# Mutating a minibinder against a thioredoxin-dependent peroxiredoxin

The target was a thioredoxin-dependent peroxiredoxin from the Terrabacteria group.

Target sequence: MGGGDPADPFSQERAGLRAAAAPVTAVPGTDLPDPPMLDAGGTATSVSAARAGRPAVVVLYRGAWCPFCNVALRVYREQLQPELLARGIALIAVSPQHPDGSLTMREKHDLDFAVLSDPGNRLAISLGVLTAPSPEAREAQLALGLDLEAVNADGTTGLPMPTTAIVDGAGRLVWIDVHPDYATRTEPHQVLDALDGLGIQGGVRG

Starting binder: NDELIEKFLLAMIALGVSHPGSKEQKEAYEIYEKILEAVKEKYGKDLSYSELVEKIAEAVEEYIKNR

In silico complex, binder last:
């Protein structure tokens, strides 16, 4: 477990993800796919329902079990969400977990934005950002007590690559940033710069 | 850099990140909170995500090394 072991399955997994060809992803200018989802209480919803006509920043994350996701969503709560609220833009986080994982994430970090469960990774598949642990990483996860088949609502080990997408008020995908290396994330300033460059604002006073 | 980030991931798993709501996860979360607050107190609240991950990983590595 000490540092510097190149045989470490998580280090090897990330190195492979960094070396792989960039995924073929959804292209800005198309409608954001809108599959049925579950809110943290298990009630039917969707990205469209959660954004309620507003433009939105949609963040696909891996799960409450992921240390990087915990740091990221906490940073977004503190540094991104207040700026989005001021602009009338929704922030929506999406993972493949059962709704109880969404509830845990929301409560743990006092999140004041929508946290949705996407059973089957339907949004990740549609955006072209679905991945899964390498066999060696999967084996190591199980040995450590993490069983993705139990955590994911669809019983699979599928995970999104961390992804941030911006949709406009009409539901059109206008910006996407994909991180195959799951230790990295879109920074709040990158989202805000993109929104400014695109001229995206919600229905706030002019 | 990569080695430090991998240690952060493994340390969080080794400290009991498991099922939502479990005692092990709550205990891991409490350790995470203490580290996060200490990093923010030392380096400021305006760290980028990547800066924060890097500093947290350093702190977690030191904690585990000294057990």
């Amino acid at each position: 477990m000490g540092g510097g072991d190149p045989a470490d399955p998580f280090s090897q997994e990330r190195a492979g993800l960094r070396a792989a060809a960039a995924p073929v992803t959804a292209v800005p200018g198309t409608d954001l796919p809108d599959p049925p989802m579950l809110d943290a209480g298990g009630t039917a919803t969707s990205v469209s329902a959660a954004r309620a006509g507003r433009p939105a920043v949609v963040v696909l994350y891996r799960g409450a079990w992921c240390p990087f996701c915990n740091v990221a969503l906490r940073v977004y709560r503190e540094q991104l969400q207040p700026e989005l609220l001021a602009r009338g833009i929704a922030l929506i986080a999406v993972s493949p977990q059962h709704p109880d994982g969404s509830l845990t994430m929301r409560e743990k970090h006092d999140l004041d934005f929508a946290v949705l469960s996407d059973p089957g990774n339907r949004l990740a598949i549609s955006l072209g950002v679905l991945t899964a642990p390498s066999p060696e990483a999967r084996e190591a996860q199980l040995a450590l007590g993490l069983d993705l088949e139990a955590v994911n609502a669809d019983g699979t080990t599928g995970l999104p690559m961390p992804t941030t997408a911006i949709v406009d008020g009409a539901g059109r995908l206008v910006w996407i940033d994909v991180h195959p290396d799951y230790a990295t994330r879109t920074e709040p300033h990158q989202v805000l710069d993109a929104l400014d460059g695109l001229g995206i604002q919600g229905g706030v006073r002019g | 850099n990569d080695e430090l980030i991998e240690k952060f991931l493994l340390a969080m798993i080794a400290l009991g990140v498991s099922h939502p709501g479990s005692k092990e996860q709550k205990e891991a979360y409490e350790i995470y909170e203490k580290i996060l607050e200490a990093v923010k107190e030392k380096y400021g609240k305006d760290l980028s995500y990547s800066e924060l991950v890097e500093k947290i990983a350093e702190a977690v590595e030191e904690y585990i090394k000294n057990r």

No experiment stands behind these structures or binding outcomes; all are computed predictions.

## Round 1: tyrosine 32 to phenylalanine, aspartate 46 to asparagine

Binder Tyr32, in helix 2, lay against target Asn70, Val71 and His109, hydrogen-bonding to the backbone of the first two. The binder's loop residue Asp46 grazed target Gln79.

The mutations produced tighter predicted binding and were kept. Phe32 retained the packing without the hydrogen bonds, Asn46 stayed peripheral, and binder Glu37 lost its salt bridge to target Arg74. Burying a hydroxyl here may have cost more than its bonds repaid, though neither mutation was tested alone.

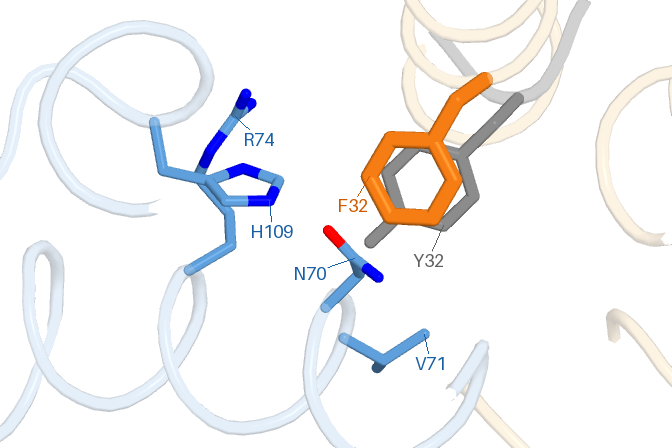
Tyrosine 32 to phenylalanine, with the old side chain gray, the new one orange, and target Asn70, Val71, Arg74 and His109 blue. In every panel, a dashed line is a polar contact in that particular model; the text goes by what most predictions agree on, which may be fewer bonds.

## Round 2: tyrosine 49 to phenylalanine, leucine 52 to proline

In helix 3, binder Tyr49 touched target Val71, Ala72 and Ala183 through Arg185, and hydrogen-bonded to Ala183's backbone. Binder Leu52 also met Val71.

With this pair, the binder was predicted to fall far below the running best, which stood. No reliable bound structure emerged. Proline probably disrupted the helix, though the lost hydroxyl may also have mattered.

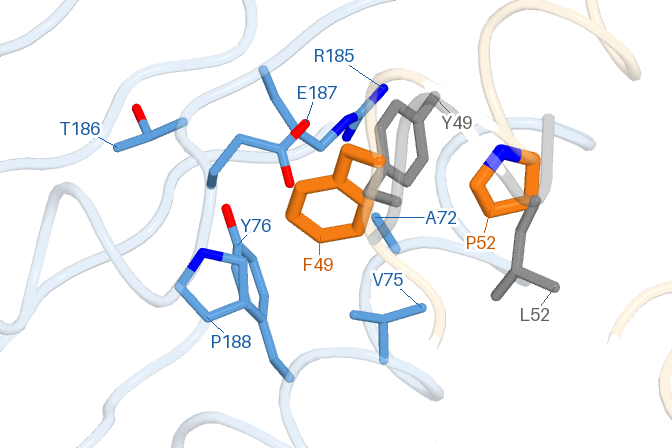
Tyrosine 49 to phenylalanine and leucine 52 to proline, with target Ala72, Val75, Arg185 and Glu187.

## Round 3: glutamine 25 to leucine, valine 53 to proline

Binder Gln25, in helix 2, skimmed target Thr104 and Lys108; binder Val53, in helix 3, rested on target Phe68 and Val71.

With both mutations present, the modelled hold loosened greatly, and they were dropped. The binder could not be placed with confidence. Proline, lacking the amide hydrogen a helix needs, was again the likelier cause.

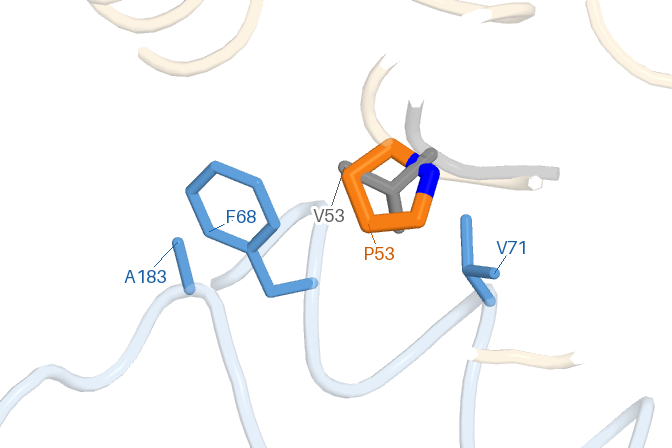
Valine 53 to proline, with target Phe68, Val71 and Ala183.

## Round 4: glutamate 33 to glutamine, asparagine 46 to leucine

Binder Glu33, in helix 2, formed a salt bridge with target Arg74, while binder Asn46 hardly reached target Gln79.

The result was weaker predicted binding, so neither stayed. Gln33 hydrogen-bonded to Arg74, Leu46 leaned on Gln79, and binder Glu37 regained its bridge to Arg74. These gains perhaps could not replace the charge pair at position 33.

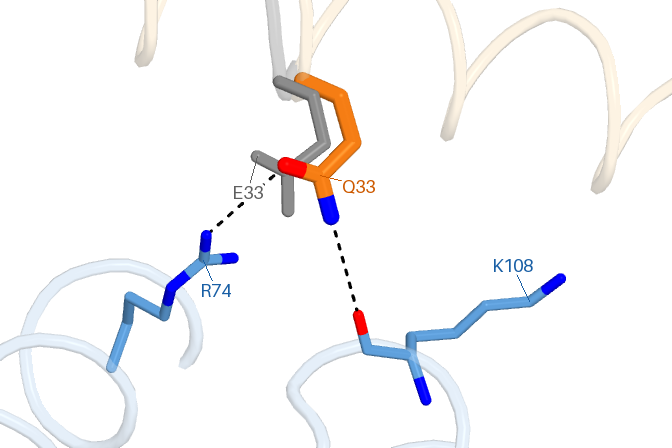
Glutamate 33 to glutamine, with target Arg74 and Lys108.

## Round 5: lysine 26 to arginine, phenylalanine 32 to tyrosine

In helix 2, binder Lys26 brushed target Lys108, and binder Phe32 sat against target Asn70, Val71 and His109.

This variant underperformed the running best in the predictions and was discarded. Arg26 found no lasting partner. Tyr32 recovered its hydrogen bonds but stopped packing against Val71, while binder Tyr29 traded target Asn70 and Thr104 for a bond to Lys108's backbone. As in round 1, the site seemed to prefer a plain ring.

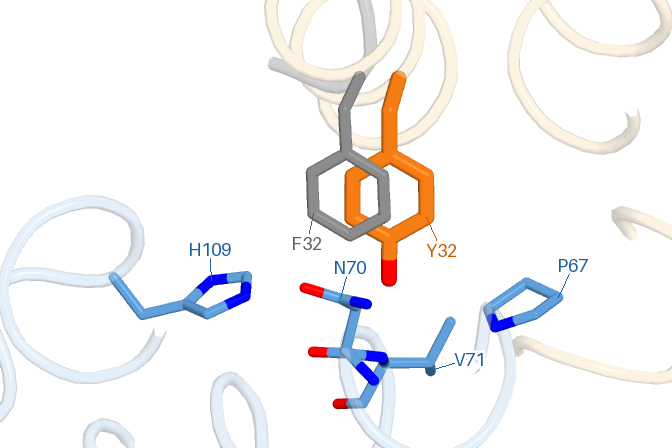
Phenylalanine 32 to tyrosine, with target Pro67, Asn70, Val71 and His109.

## Round 6: glutamate 6 to aspartate, serine 50 to glutamate

Binder Glu6, in helix 1, had no stable contact in the running best. Binder Ser50, in helix 3, hydrogen-bonded to target Glu187 through backbone and side chain.

Given these mutations, the expected hold tightened, and both were carried forward. Asp6 hydrogen-bonded to target Ser11 and paired with target Arg14. Glu50 kept the backbone bond but brought like charge near Glu187. Binder Val17 and Ser18 gained contact with target Trp65 and Leu146, respectively. The new contacts plausibly outweighed the repulsion.

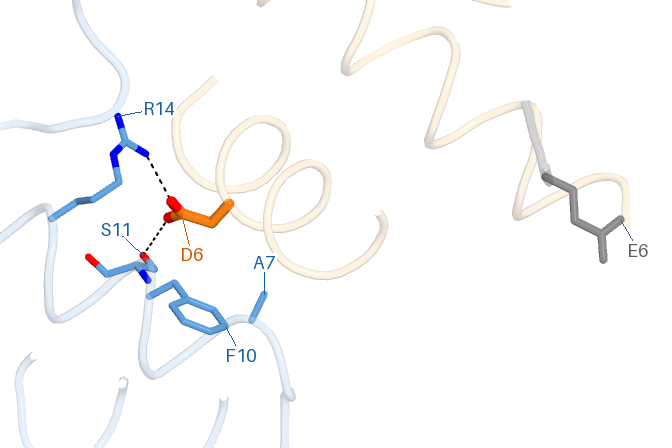
Glutamate 6 to aspartate, with the old binder overlaid on the new pose, beside target Phe10, Ser11 and Arg14.

## Round 7: leucine 9 to phenylalanine, isoleucine 13 to glutamate

In helix 1, binder Leu9 nestled among target Phe10, Pro67, Phe68 and Tyr182, and binder Ile13 met target Leu144 and Leu146.

What the pair produced was weaker computed binding, and it was set aside. Phe9 lost Tyr182, and Glu13 lost Leu146. The ring may have fitted poorly, and a carboxylate probably suited the oily leucines badly.

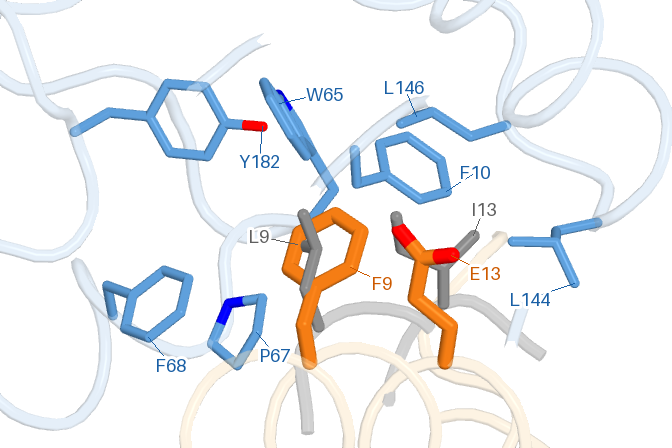
Leucine 9 to phenylalanine and isoleucine 13 to glutamate, with target Phe10, Phe68, Leu144, Leu146 and Tyr182.

## Round 8: isoleucine 13 to tryptophan

Binder Ile13, spanning target Leu144 and Leu146, was now mutated alone.

The binder was predicted to trail the running best, so isoleucine stayed. Trp13 kept Leu144 and reached target Phe10 but lost Leu146, while binder Leu9 left target Tyr182. The bulky ring apparently disturbed the surrounding fit.

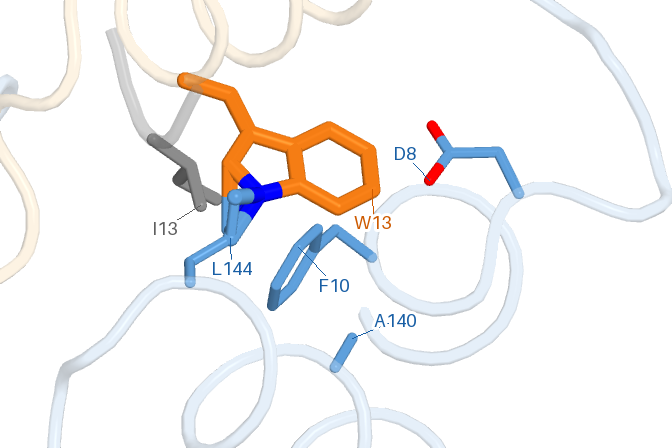
Isoleucine 13 to tryptophan, with the old binder overlaid on the new pose, beside target Phe10, Ala140 and Leu144.

## Round 9: valine 17 to isoleucine

Binder Val17, in the loop after helix 1, touched target Trp65.

With isoleucine present, the predicted hold tightened, giving a new running best. Ile17 stayed on Trp65, and binder Ser18 joined it. The extra carbon probably seated the loop more snugly against the indole ring.

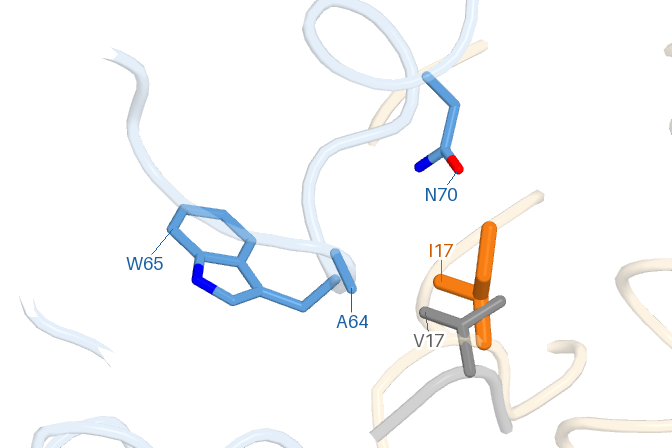
Valine 17 to isoleucine, with target Ala64, Trp65 and Asn70.

## Round 10: aspartate 6 to asparagine, glutamine 25 to isoleucine

Binder Asp6 touched target Phe10 and Ser11 and formed a salt bridge with target Arg14. Binder Gln25 grazed target Thr104.

These mutations produced far weaker predicted binding and were dropped. Asn6 hydrogen-bonded to Ser11 and Arg14 but left Phe10, and Ile25 had no consistent partner. Binder Phe8 lost target Val71, and binder Leu10 lost target Pro6 and Ala7. Helix 1 may have shifted, through either mutation.

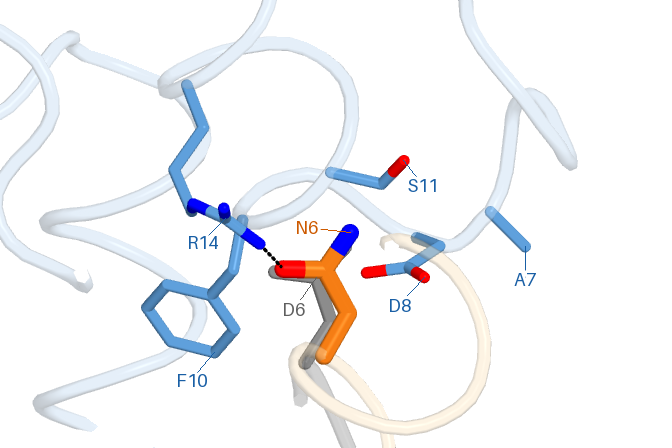
Aspartate 6 to asparagine, with target Phe10, Ser11 and Arg14.

## Round 11: glutamine 25 to asparagine, phenylalanine 32 to threonine

Binder Gln25 still skimmed target Thr104, and binder Phe32 covered target Asn70, Val71 and His109.

As modelled, the variant greatly underperformed the running best and was discarded. Neither new residue engaged the target steadily. Binder Phe8, Ile13 and Ile17 lost target Val71, Leu146 and Trp65, respectively, although binder Ile13 reached target Phe10 and binder Pro20 reached Trp65. Threonine was probably too small to replace the ring.

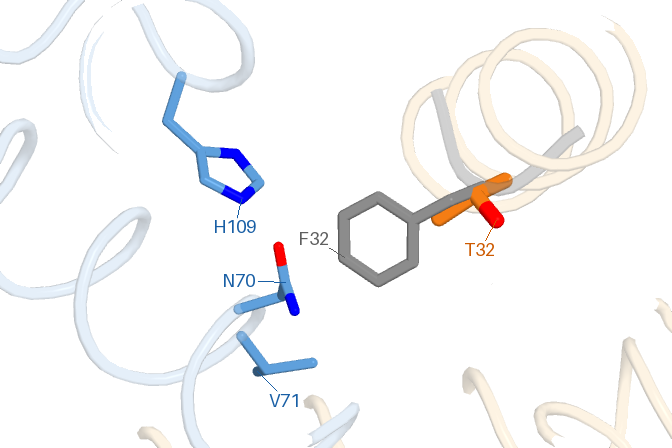
Phenylalanine 32 to threonine, with target Asn70, Val71 and His109.

## Round 12: aspartate 6 to glycine

This mutation removed the binder side chain that met target Phe10, Ser11 and Arg14.

With glycine in place, the predicted hold stayed about the same, and Asp6 was retained. Gly6 made only glancing contacts, and binder Leu10 lost target Pro6 and Ala7. The salt bridge thus appeared dispensable, making its loss alone an unlikely explanation for round 10.

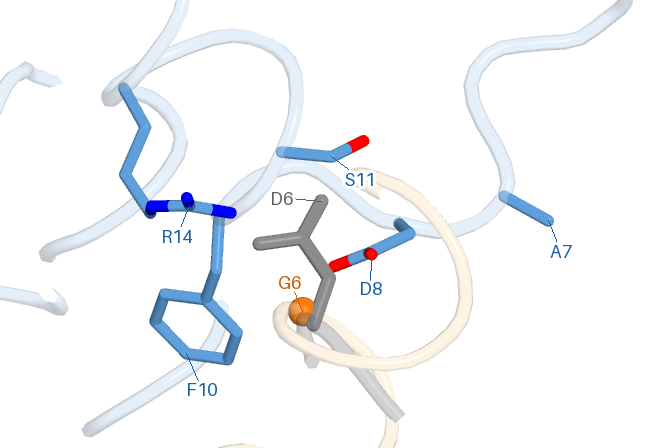
Aspartate 6 to glycine, with target Asp8, Phe10, Ser11 and Arg14.

## Round 13: lysine 40 to arginine

Binder Lys40, in helix 2, paired with target Glu78 near the like charge of target Arg74.

The mutation left predicted binding essentially unaltered and was not adopted. Arg40 kept both the salt bridge and the repulsion, presumably preserving their balance.

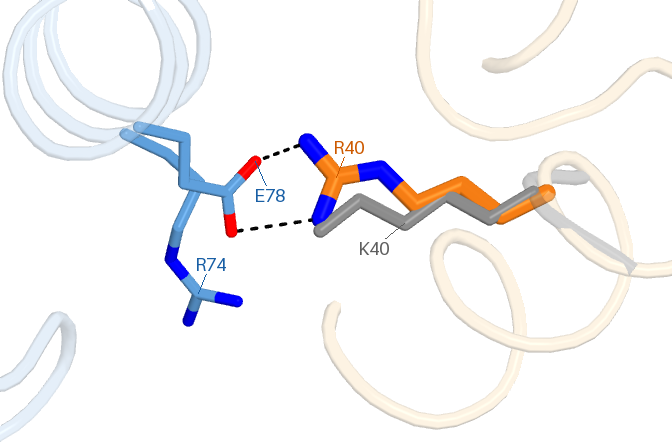
Lysine 40 to arginine, with target Arg74 and Glu78.

## Round 14: aspartate 6 to histidine

Binder Asp6 again started against target Phe10, Ser11 and Arg14.

The variant was computed to underperform the running best and was dropped. His6 hydrogen-bonded to target Asp8 and Arg14, without the salt bridge, and binder Leu10 lost target Pro6 and Ala7. Glycine had tolerated those losses, so fitting a larger polar ring may have carried its own cost.

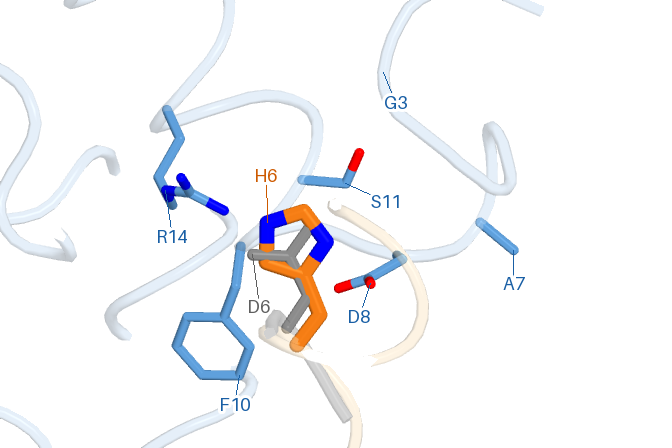
Aspartate 6 to histidine, with target Asp8, Phe10, Ser11 and Arg14.

## Round 15: isoleucine 5 to aspartate

Binder Ile5, in helix 1, lay against target Arg14 and Phe68.

Once aspartate was present, the expected hold loosened sharply, so Ile5 stayed. Asp5 formed a salt bridge with Arg14 and touched target Phe68 and Ala183, while binder Leu10 again left target Pro6 and Ala7. Stripping water from a charge beside Phe68 probably cost more than the bridge returned.

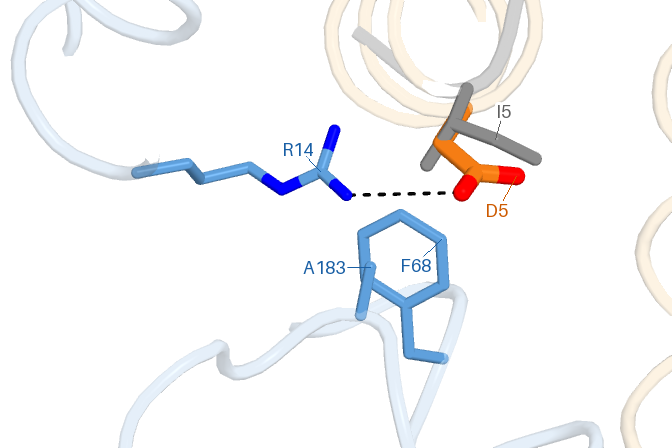
Isoleucine 5 to aspartate, with target Arg14, Phe68 and Ala183.

## Round 16: aspartate 2 to glutamate, leucine 36 to tryptophan

Binder Asp2, in helix 1, formed salt bridges with target Arg14 and Arg18. Binder Leu36, in helix 2, rested on target Arg74.

The pair produced roughly unchanged predicted binding and was not kept. Glu2 held the bridges but approached negatively charged target Asp181. Trp36 added target Val71 and Glu78, hydrogen-bonding to the latter. Binder Lys40 escaped Arg74's repulsion, while binder Leu52 lost Val71. Gains and losses may have cancelled.

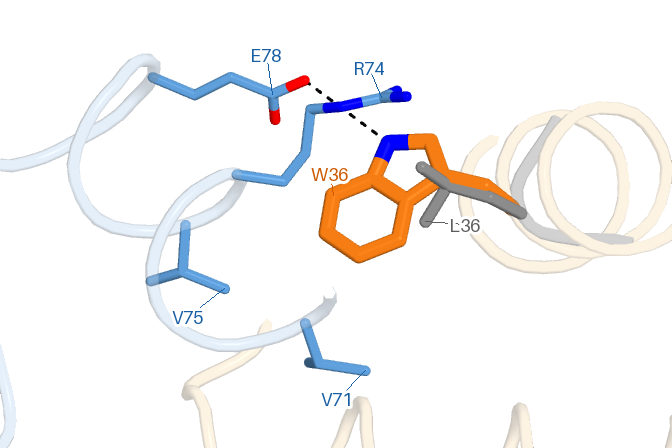
Leucine 36 to tryptophan, with target Val71, Arg74, Val75 and Glu78.

## The final design

The overall best came from round 9 and was predicted to bind far better than the start. It carried Asp6, Ile17, Phe32, Asn46 and Glu50.

Final binder: NDELIDKFLLAMIALGISHPGSKEQKEAYEIFEKILEAVKEKYGKNLSYEELVEKIAEAVEEYIKNR

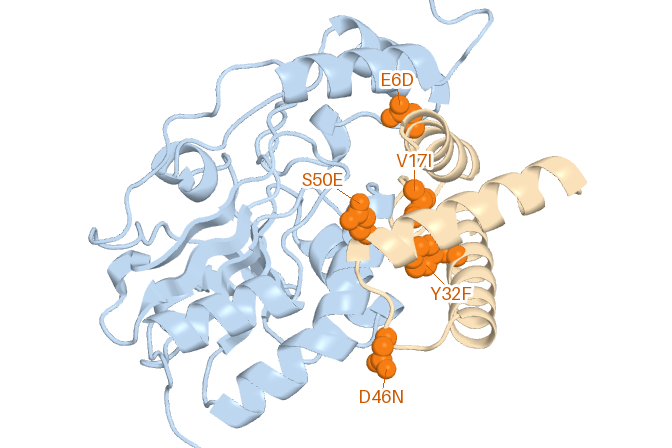
The final complex, with the target pale blue, the binder pale orange, and side chains differing from the start as orange spheres.

## What this target wants

The predictions favored a nonpolar binder face over target Pro67, Phe68 and Val71, supplied by Ile5, Phe8, Leu9, Met12, Leu52, Val53 and Ile56. They also favored isoleucine at binder position 13 against target Leu144 and Leu146, isoleucine at 17 against target Trp65, and probably phenylalanine at 32 beside target His109. Binder Tyr29 and Tyr49 combined aromatic packing with hydrogen bonds.

Around that face, the favored design placed acids at binder positions 2 and 33 opposite target arginines, and either lysine or arginine served at 40 opposite target Glu78. Binder position 6 did best with aspartate or glycine.

The predictions disfavored a negative charge at binder position 5 and bulky rings at 6 or 13. Paired mutations also cautioned, less directly, against proline in helix 3, an acid at 13, a small residue at 32 and replacing Gln25. Conservative changes that preserved the nonpolar fit fared best, and a new polar bond alone did not ensure tighter predicted binding.